Biochemist: The target is a PPC domain-containing protein from Bacteroidota: MEFEQDNELIVIRLWKDEEILSSLTEFCNSHQIKAGWISGIGAAEKIIAGYYDFIRKEYVWKEFEGVHEIVPLTGNISQIGEKVFLHLHINFTDHDLSSYGGHLKSAIVNPTLEVIVCKLTRPLVRFYDIETGLYLLKLSNNNI

The starting nanobody, numbered sequentially along its chain, is: EVQLVESGGGLVQAGGSLRLSCVASGISIENDVMAWYRQPPGNERDWVATISKENTFYADSVKGRFTVSRDNAKNTLYLQMNSLEPEDTATYYCWDTDSQIWGQGTLVTVSS

Folding the sequences together gives this model.
């Protein structure tokens, strides 16, 4: 990958054959990015995306063949404990412009992905919520 | 604490084989989407292989030579590497998508 920073905004270009979730997680670890927003467009293949079944408390994953247009990748950067955690959703289209989407598990960039990260200065933390079975954002309702 | 620990790296001659292991603790890897990556000296991490519940996927550079598998009873991910080439020289890492953690890596050196 390659990147360029302008104040709190970071433009990232992922190269062909880079995996989206792991590459962006490593980038955030290496650059001490503990909170922020992610938005991106591009194309990928070998997409695995899912749907959270609230009743079963588990994801249902689907694997997609071929190269798809990403329109868009979106999500946030937070922490579980002291560890960086990326929560990404992806929407993507096939050659007929049929649209699919869900919670991103894995996708391999082909030929490129263009990402903007907007860093936050305060950490965002998650807590395990037993009712949902998910790590949810914990916000303090600080003064606006 | 959640950990991934790779092992099985070493020095091998071109054309040889190695089997890498990634033992998970503090999580179950059963039916998780997991992957192997490699970082050649002085380069970025490259994707090698992914295993999902139903499928395996491979980078073009390793397809037909490498096989990813897992043993759910041992909570272990494997990478069987055959027909090794000098270009396969790298530190190999395992990655778990659900926990979003990396292992510490195991070095593979392929000599000509």
């Amino acid at each position: 990958m390659e990147f360029e920073q302008d104040n709190e905004l970071i433009v990232i270009r992922l190269w062909k054959d880079e995996e989206i979730l792991s590459s962006l997680t490593e980038f955030c670890n290496s650059h001490q990015i503990k909170a922020g927003w992610i938005s991106g467009i591009g194309a990928a293949e070998k997409i695995i995306a899912g749907y959270y079944d609230f009743i079963r408390k588990e994801y249902v994953w689907k694997e997609f063949e071929g190269v798809h247009e990403i329109v868009p990748l979106t999500g946030n950067i937070s922490q579980i404990g002291e560890k960086v955690f990326l929560h990404l959703h992806i929407n993507f289209t096939d050659h007929d412009l049929s649209s699919y989407g869900g919670h991103l598990k894995s996708a391999i960039v082909n030929p490129t992905l263009e990402v903007i990260v907007c860093k936050l200065t305060r950490p965002l933390v998650r807590f395990y919520d037993i009712e949902t079975g998910l790590y949810l954002l914990k916000l303090s309702n600080n003064n606006i | 604490e959640v950990q991934l620990v790779e092992s099985g790296g070493g020095l091998v001659q071109a054309g040889g084989s190695l089997r890498l292991s990634c033992v998970a603790s503090g999580i179950s890897i059963e039916n998780d989407v997991m992957a192997w990556y490699r970082q050649p000296p002085g380069n970025e991490r490259d994707w090698v292989a992914t295993i999902s519940k139903e499928n395996t996927f491979y980078a073009d550079s390793v397809k037909g030579r490498f096989t990813v598998s897992r043993d759910n009873a041992k909570n272990t991910l494997y990478l069987q590497m055959n027909s090794l080439e000098p270009e396969d020289t790298a530190t190999y890492y395992c990655w778990d998508t659900d926990s979003q953690i990396w292992g510490q890596g195991t070095l593979v050196t392929v000599s000509s």

Structural biologist: All the structures and binding effects here are computed predictions, not measurements.

Biochemist: Say we engineer I101V into the binder's CDR3, where I101 rests against the target's K83. Gain, loss, or no real change in binding?

Structural biologist: No real change is predicted, so the starting design remains our reference. Valine still meets K83, suggesting that isoleucine's extra carbon contributes little.

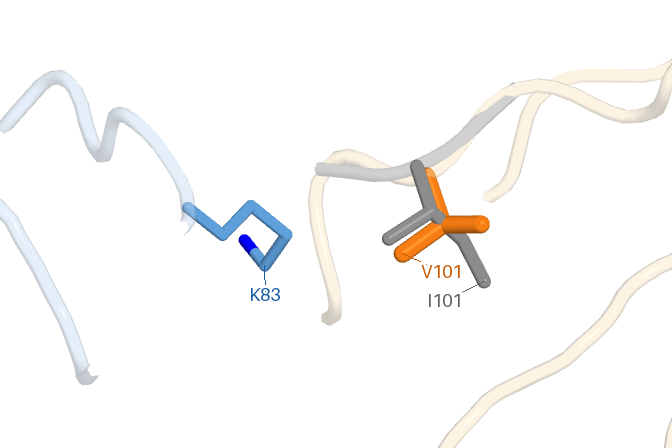
I101V beside target K83, with the old side chain in gray, the new one in orange and target residues in blue. Each close-up shows one of several predicted models, with close polar atoms joined by dashes; only those that persist from model to model count as bonds in the text.

Biochemist: T97, also in CDR3, touches and hydrogen-bonds to the target's K105. With T97S, would the complex be more or less stable?

Structural biologist: More stable, by prediction, and this becomes the reference. Serine keeps the contact without the hydrogen bond. The binder's D98 now packs against K105, while its W102 loses a hydrogen bond to target E26. Shedding a methyl group may let the loop settle more comfortably.

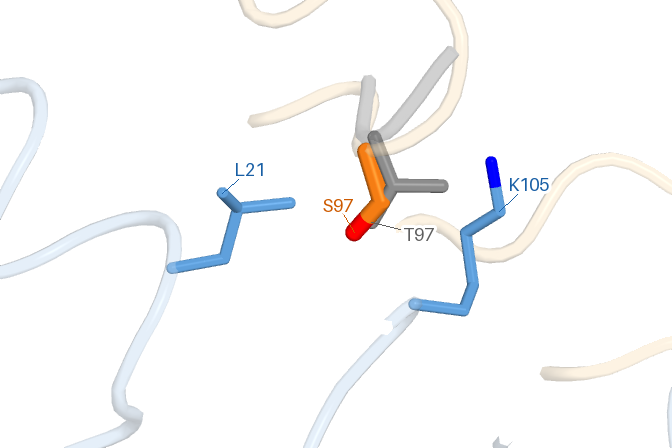
T97S with target L21 and K105.

Biochemist: W95 in CDR3 lies against L21, S22 and T25 on a target helix. Would W95I be a gain or a loss for binding?

Structural biologist: A large predicted loss, with no reliable bound arrangement to inspect. Isoleucine is hydrophobic too, but probably cannot cover the stretch of helix that the broad, flat indole ring spans.

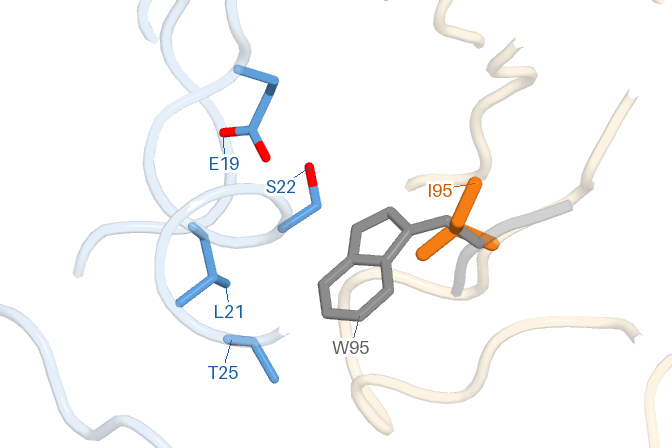
W95I with target E19, L21, S22 and T25.

Biochemist: Back at binder I101, which leans on target K83, what verdict would you give I101H?

Structural biologist: Neutral; computed binding is flat, and the reference stands. Histidine touches K83 as well. Since a polar ring serves about as well as either aliphatic residue, this contact seems undemanding.

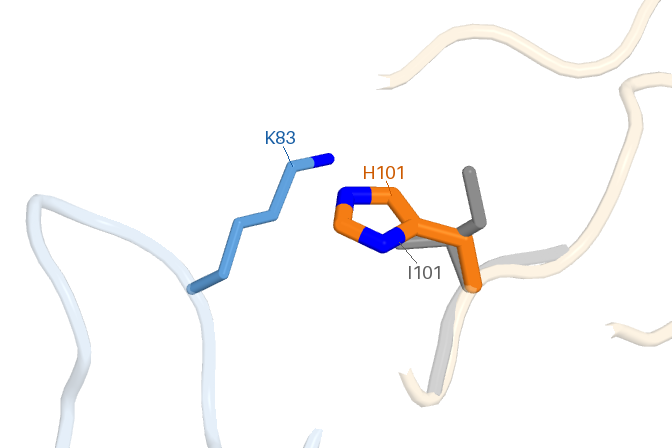
I101H next to target K83.

Biochemist: In CDR2, S52 hydrogen-bonds to E63 on a target strand. Is S52G worth synthesizing if my goal is tighter binding?

Structural biologist: Likely yes. Predicted binding improves, and S52G joins T97S in the reference. Glycine only grazes target I48 and E63, but the backbones of binder K53 and E54 now hydrogen-bond to E63, and binder V33 reaches target W61. Binder S97 and D98 stop packing on K105, and binder E44 loses its hydrogen bond to the backbone of target M1. I infer that removing the side chain lets CDR2 close around E63, outweighing those losses.

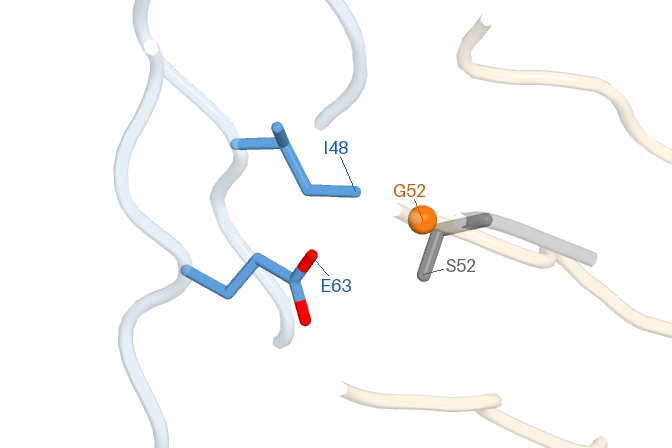
S52G with target I48 and E63.

Biochemist: F57 in CDR2 packs against the target's K46 and I48. My colleague thinks F57K binds more poorly than the reference. Is that true?

Structural biologist: The prediction agrees, by a wide margin. Lysine keeps only the K46 contact. Binder V33 also leaves target W61, and the backbone of binder N55 loses its hydrogen bond to E63. Giving up a ring while placing a positive charge beside K46 probably unsettles the whole patch.

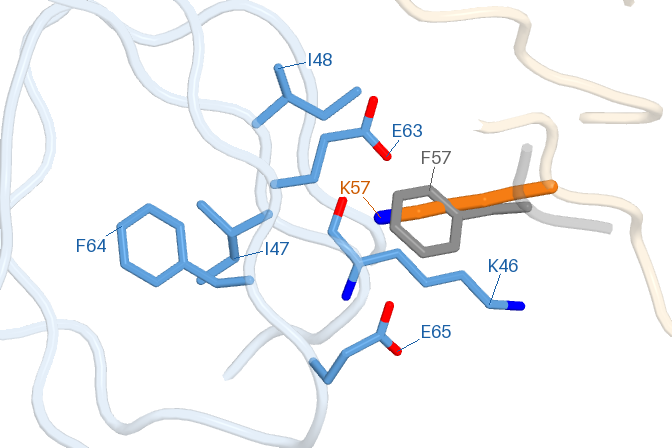
F57K among target K46, I48, E63 and E65.

Biochemist: S28 in CDR1 has no persistent contact with the target. Say we put in S28I: gain, loss, or no real change?

Structural biologist: No real change in modelled binding, so serine stays. Isoleucine finds no lasting partner either, and added hydrophobicity presumably offers little without a surface to bury it against.

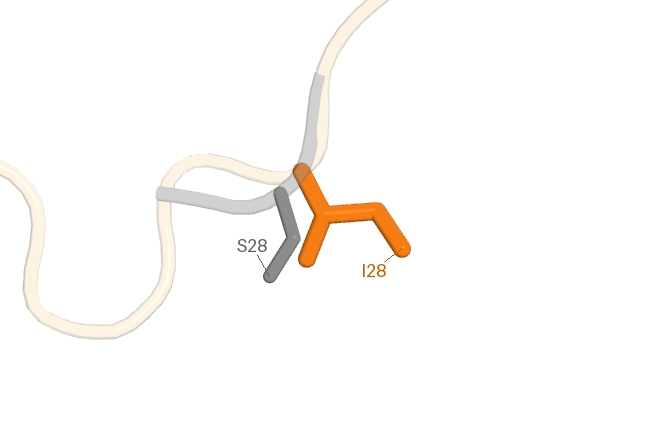
S28I, with no target residue near enough to draw.

Biochemist: Binder G52 just brushes target I48 and E63. Would G52A make the complex more or less stable?

Structural biologist: Less stable, as computed, so we keep glycine. Alanine brushes the same residues, but the backbone hydrogen bonds from binder K53, E54 and N55 to E63 disappear. Binder F57 gains contact with E63, and binder E44 and S97 bond to the target backbone at M1 and K105, evidently without compensating. As with serine, even a small side chain seems to hinder the loop's approach.

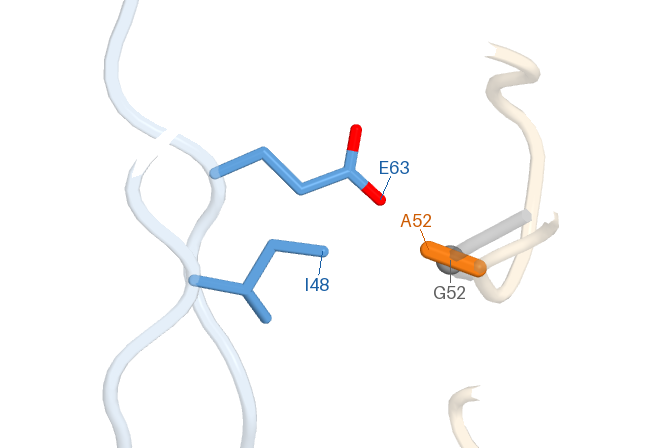
G52A with target I48 and E63.

Biochemist: Binder S97 now makes only glancing contact with target L21 and K105. Would S97I be a gain or a loss?

Structural biologist: A severe loss is predicted, and no dependable complex emerges. Serine does better than threonine and far better than isoleucine, so I suspect there is too little room for a bulky, branched side chain. Light contact need not mean spare space.

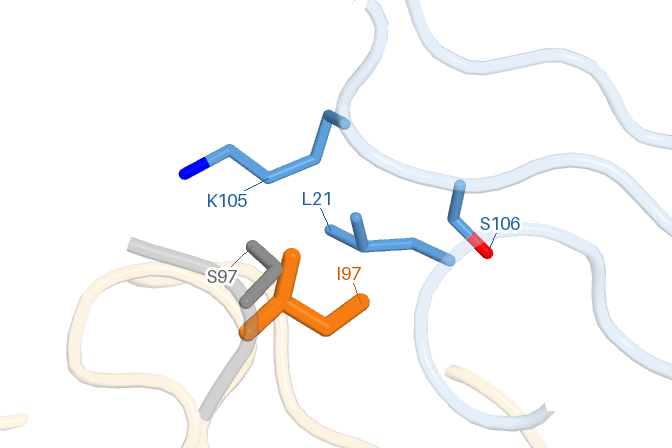
S97I with target L21, K105 and S106.

Biochemist: What verdict would you give F57W, replacing the binder's phenylalanine that sits on target K46 and I48?

Structural biologist: Neutral; expected binding is level, and F57 stays. Tryptophan keeps those contacts, extends to target E63 and E65, and hydrogen-bonds to E65. Binder E44 also regains its bond to M1. An aromatic face may be the main requirement, with the additional contacts bringing no net benefit.

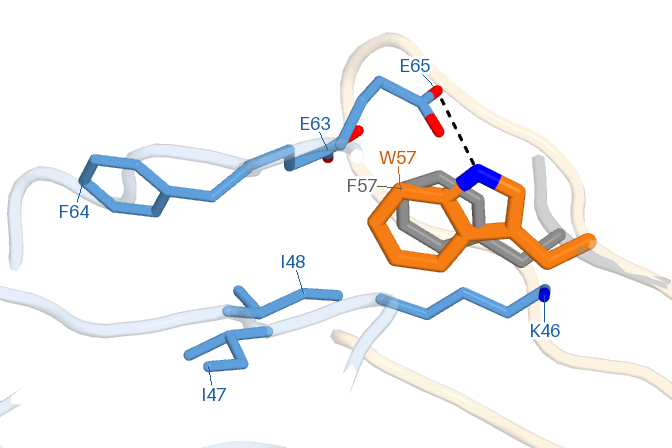
F57W among target K46, I48, E63 and E65.

Biochemist: E54 in CDR2 hydrogen-bonds to target E63 through its backbone. Is E54Q worth making for tighter binding?

Structural biologist: Probably not; predicted binding looks unchanged. Glutamine preserves the backbone bond. Removing a negative charge near another glutamate sounds helpful, but this interaction appears to depend on the main chain.

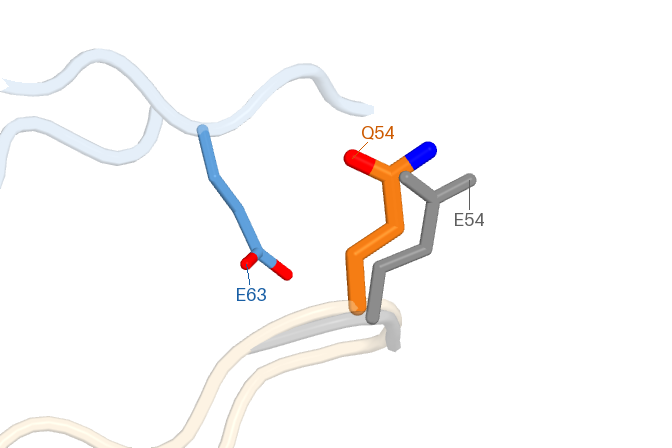
E54Q beside target E63.

Biochemist: I29 in CDR1 makes no stable target contact. My colleague expects I29V to bind more poorly than the reference. What is your opinion?

Structural biologist: It is predicted to bind more strongly, and becomes the reference, alongside T97S and S52G. Valine makes no stable target contact either, so the contacts do not explain the gain. An effect on the binder's own loop packing is possible, but speculative.

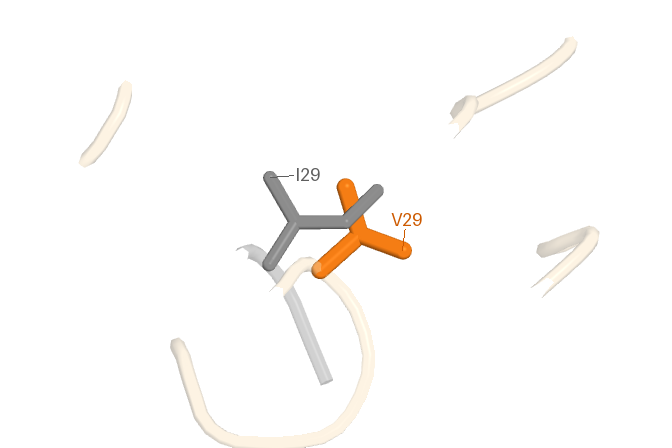
I29V, with no target residue within drawing range.

Biochemist: Say we engineer E54K, where the binder's glutamate still offers its backbone to target E63. Gain, loss, or no real change?

Structural biologist: A large computed loss, so glutamate stays. The backbone bond survives, and lysine forms no salt bridge with E63. The contacts leave this drop unexplained, but it cautions against choosing a residue merely because an opposite charge is nearby.

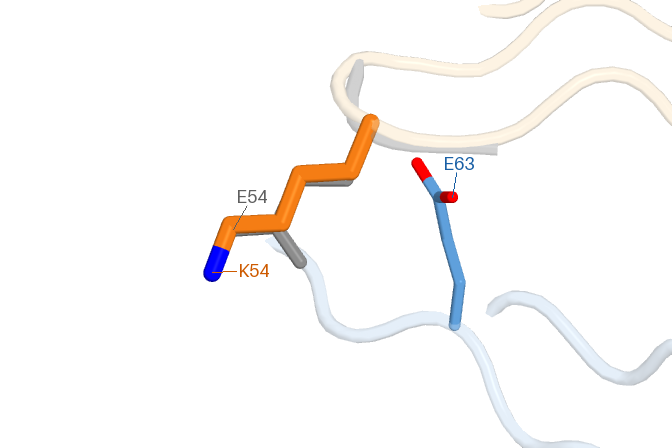
E54K beside target E63.

Biochemist: Q100 in CDR3 packs against target L21 and F85, and hydrogen-bonds to T25 and the backbone of L86. Its own backbone bonds to K83. With Q100D, is the complex more or less stable?

Structural biologist: Far less stable in the prediction, which yields no trustworthy binding geometry. Aspartate is shorter, charged and lacks glutamine's side-chain hydrogen-bond donor. It probably cannot reach the same partners, and its charge would be costly among these hydrophobic residues.

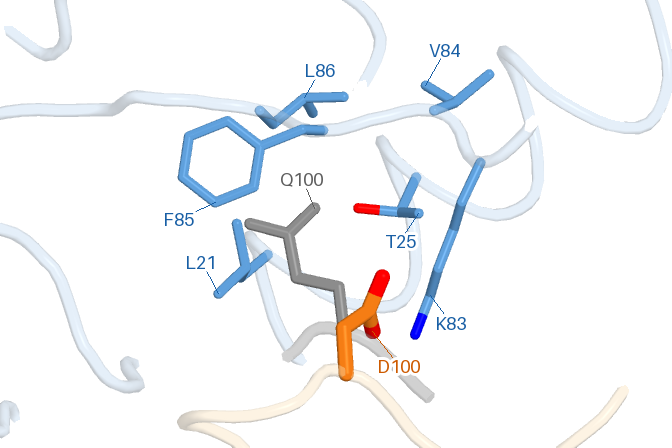
Q100D with target L21, T25, K83, F85 and L86.

Biochemist: Binder F57 now contacts target K46, I48 and E65. Would F57Y be a gain or a loss?

Structural biologist: Neither one, by prediction, so the reference is unchanged. Tyrosine keeps K46 and trades I48 and E65 for contact and a hydrogen bond with E63. That all these aromatics fare alike suggests the ring matters more than its exact partners.

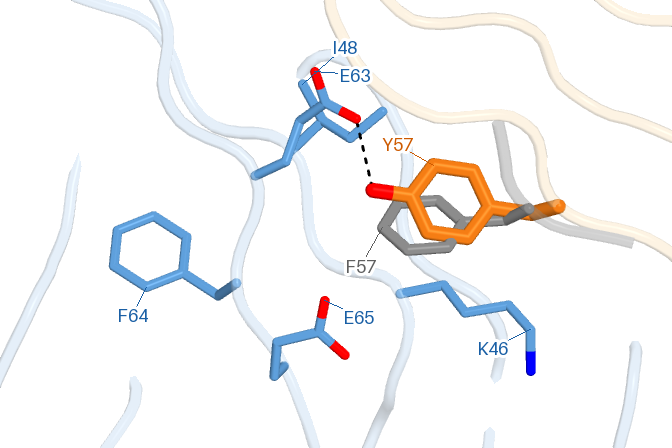
F57Y among target K46, I48, E63 and E65.

Biochemist: S99 in CDR3 hydrogen-bonds to target K83 through its backbone. What verdict would you give S99T?

Structural biologist: Neutral; modelled binding holds steady, and serine stays. Threonine has no consistent target contact, which suggests that this backbone bond is dispensable.

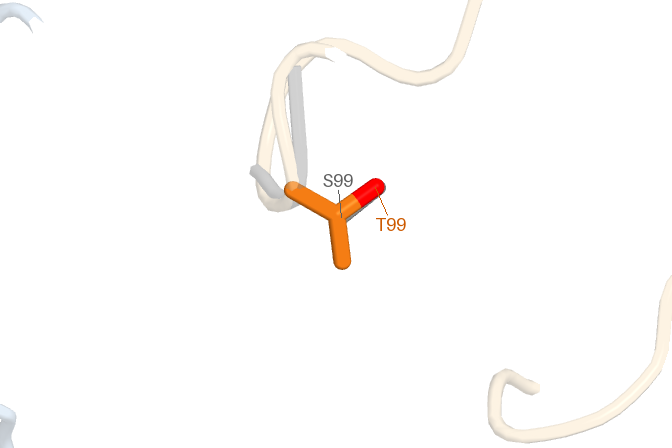
S99T, with no target residue close enough to show.

Biochemist: Which design comes out best overall?

Structural biologist: The one carrying I29V, S52G and T97S. It is predicted to bind far better than the start, with a confidently modelled interface: EVQLVESGGGLVQAGGSLRLSCVASGISVENDVMAWYRQPPGNERDWVATIGKENTFYADSVKGRFTVSRDNAKNTLYLQMNSLEPEDTATYYCWDSDSQIWGQGTLVTVSS

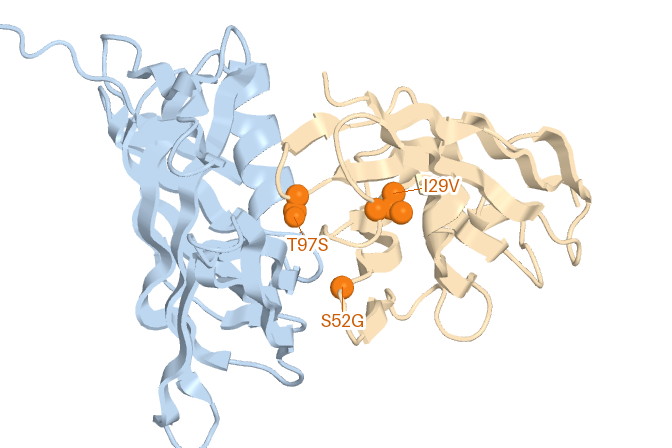
The final complex, with the target pale blue, the binder pale orange and the side chains changed from the start as orange spheres.

Biochemist: So what does this target want from a binder?

Structural biologist: In CDR3, the predictions favor a broad aromatic at 95 against the target's L21, S22 and T25, and a long, neutral amide at 100 reaching T25, F85 and L86. Position 97 does best with little serine. In CDR2, they favor glycine at 52, apparently so the following backbone can engage target E63, and an aromatic at 57 against K46. Valine is preferred to isoleucine at 29, for unclear reasons.

Other modelled contacts support these, though no swap tests them. Binder Y37 meets target E19 and S22, V33 meets I48, W61 and K105, and W47 meets K46 and I108. Salt bridges join binder R45 to E26 and D98 to K105.

Binder positions 28, 99 and 101 tolerate the swaps tried. The predictions argue against bulk at 97, even small side chains at 52, trading the ring at 95 for isoleucine, aspartate at 100, and lysine at 54 or 57.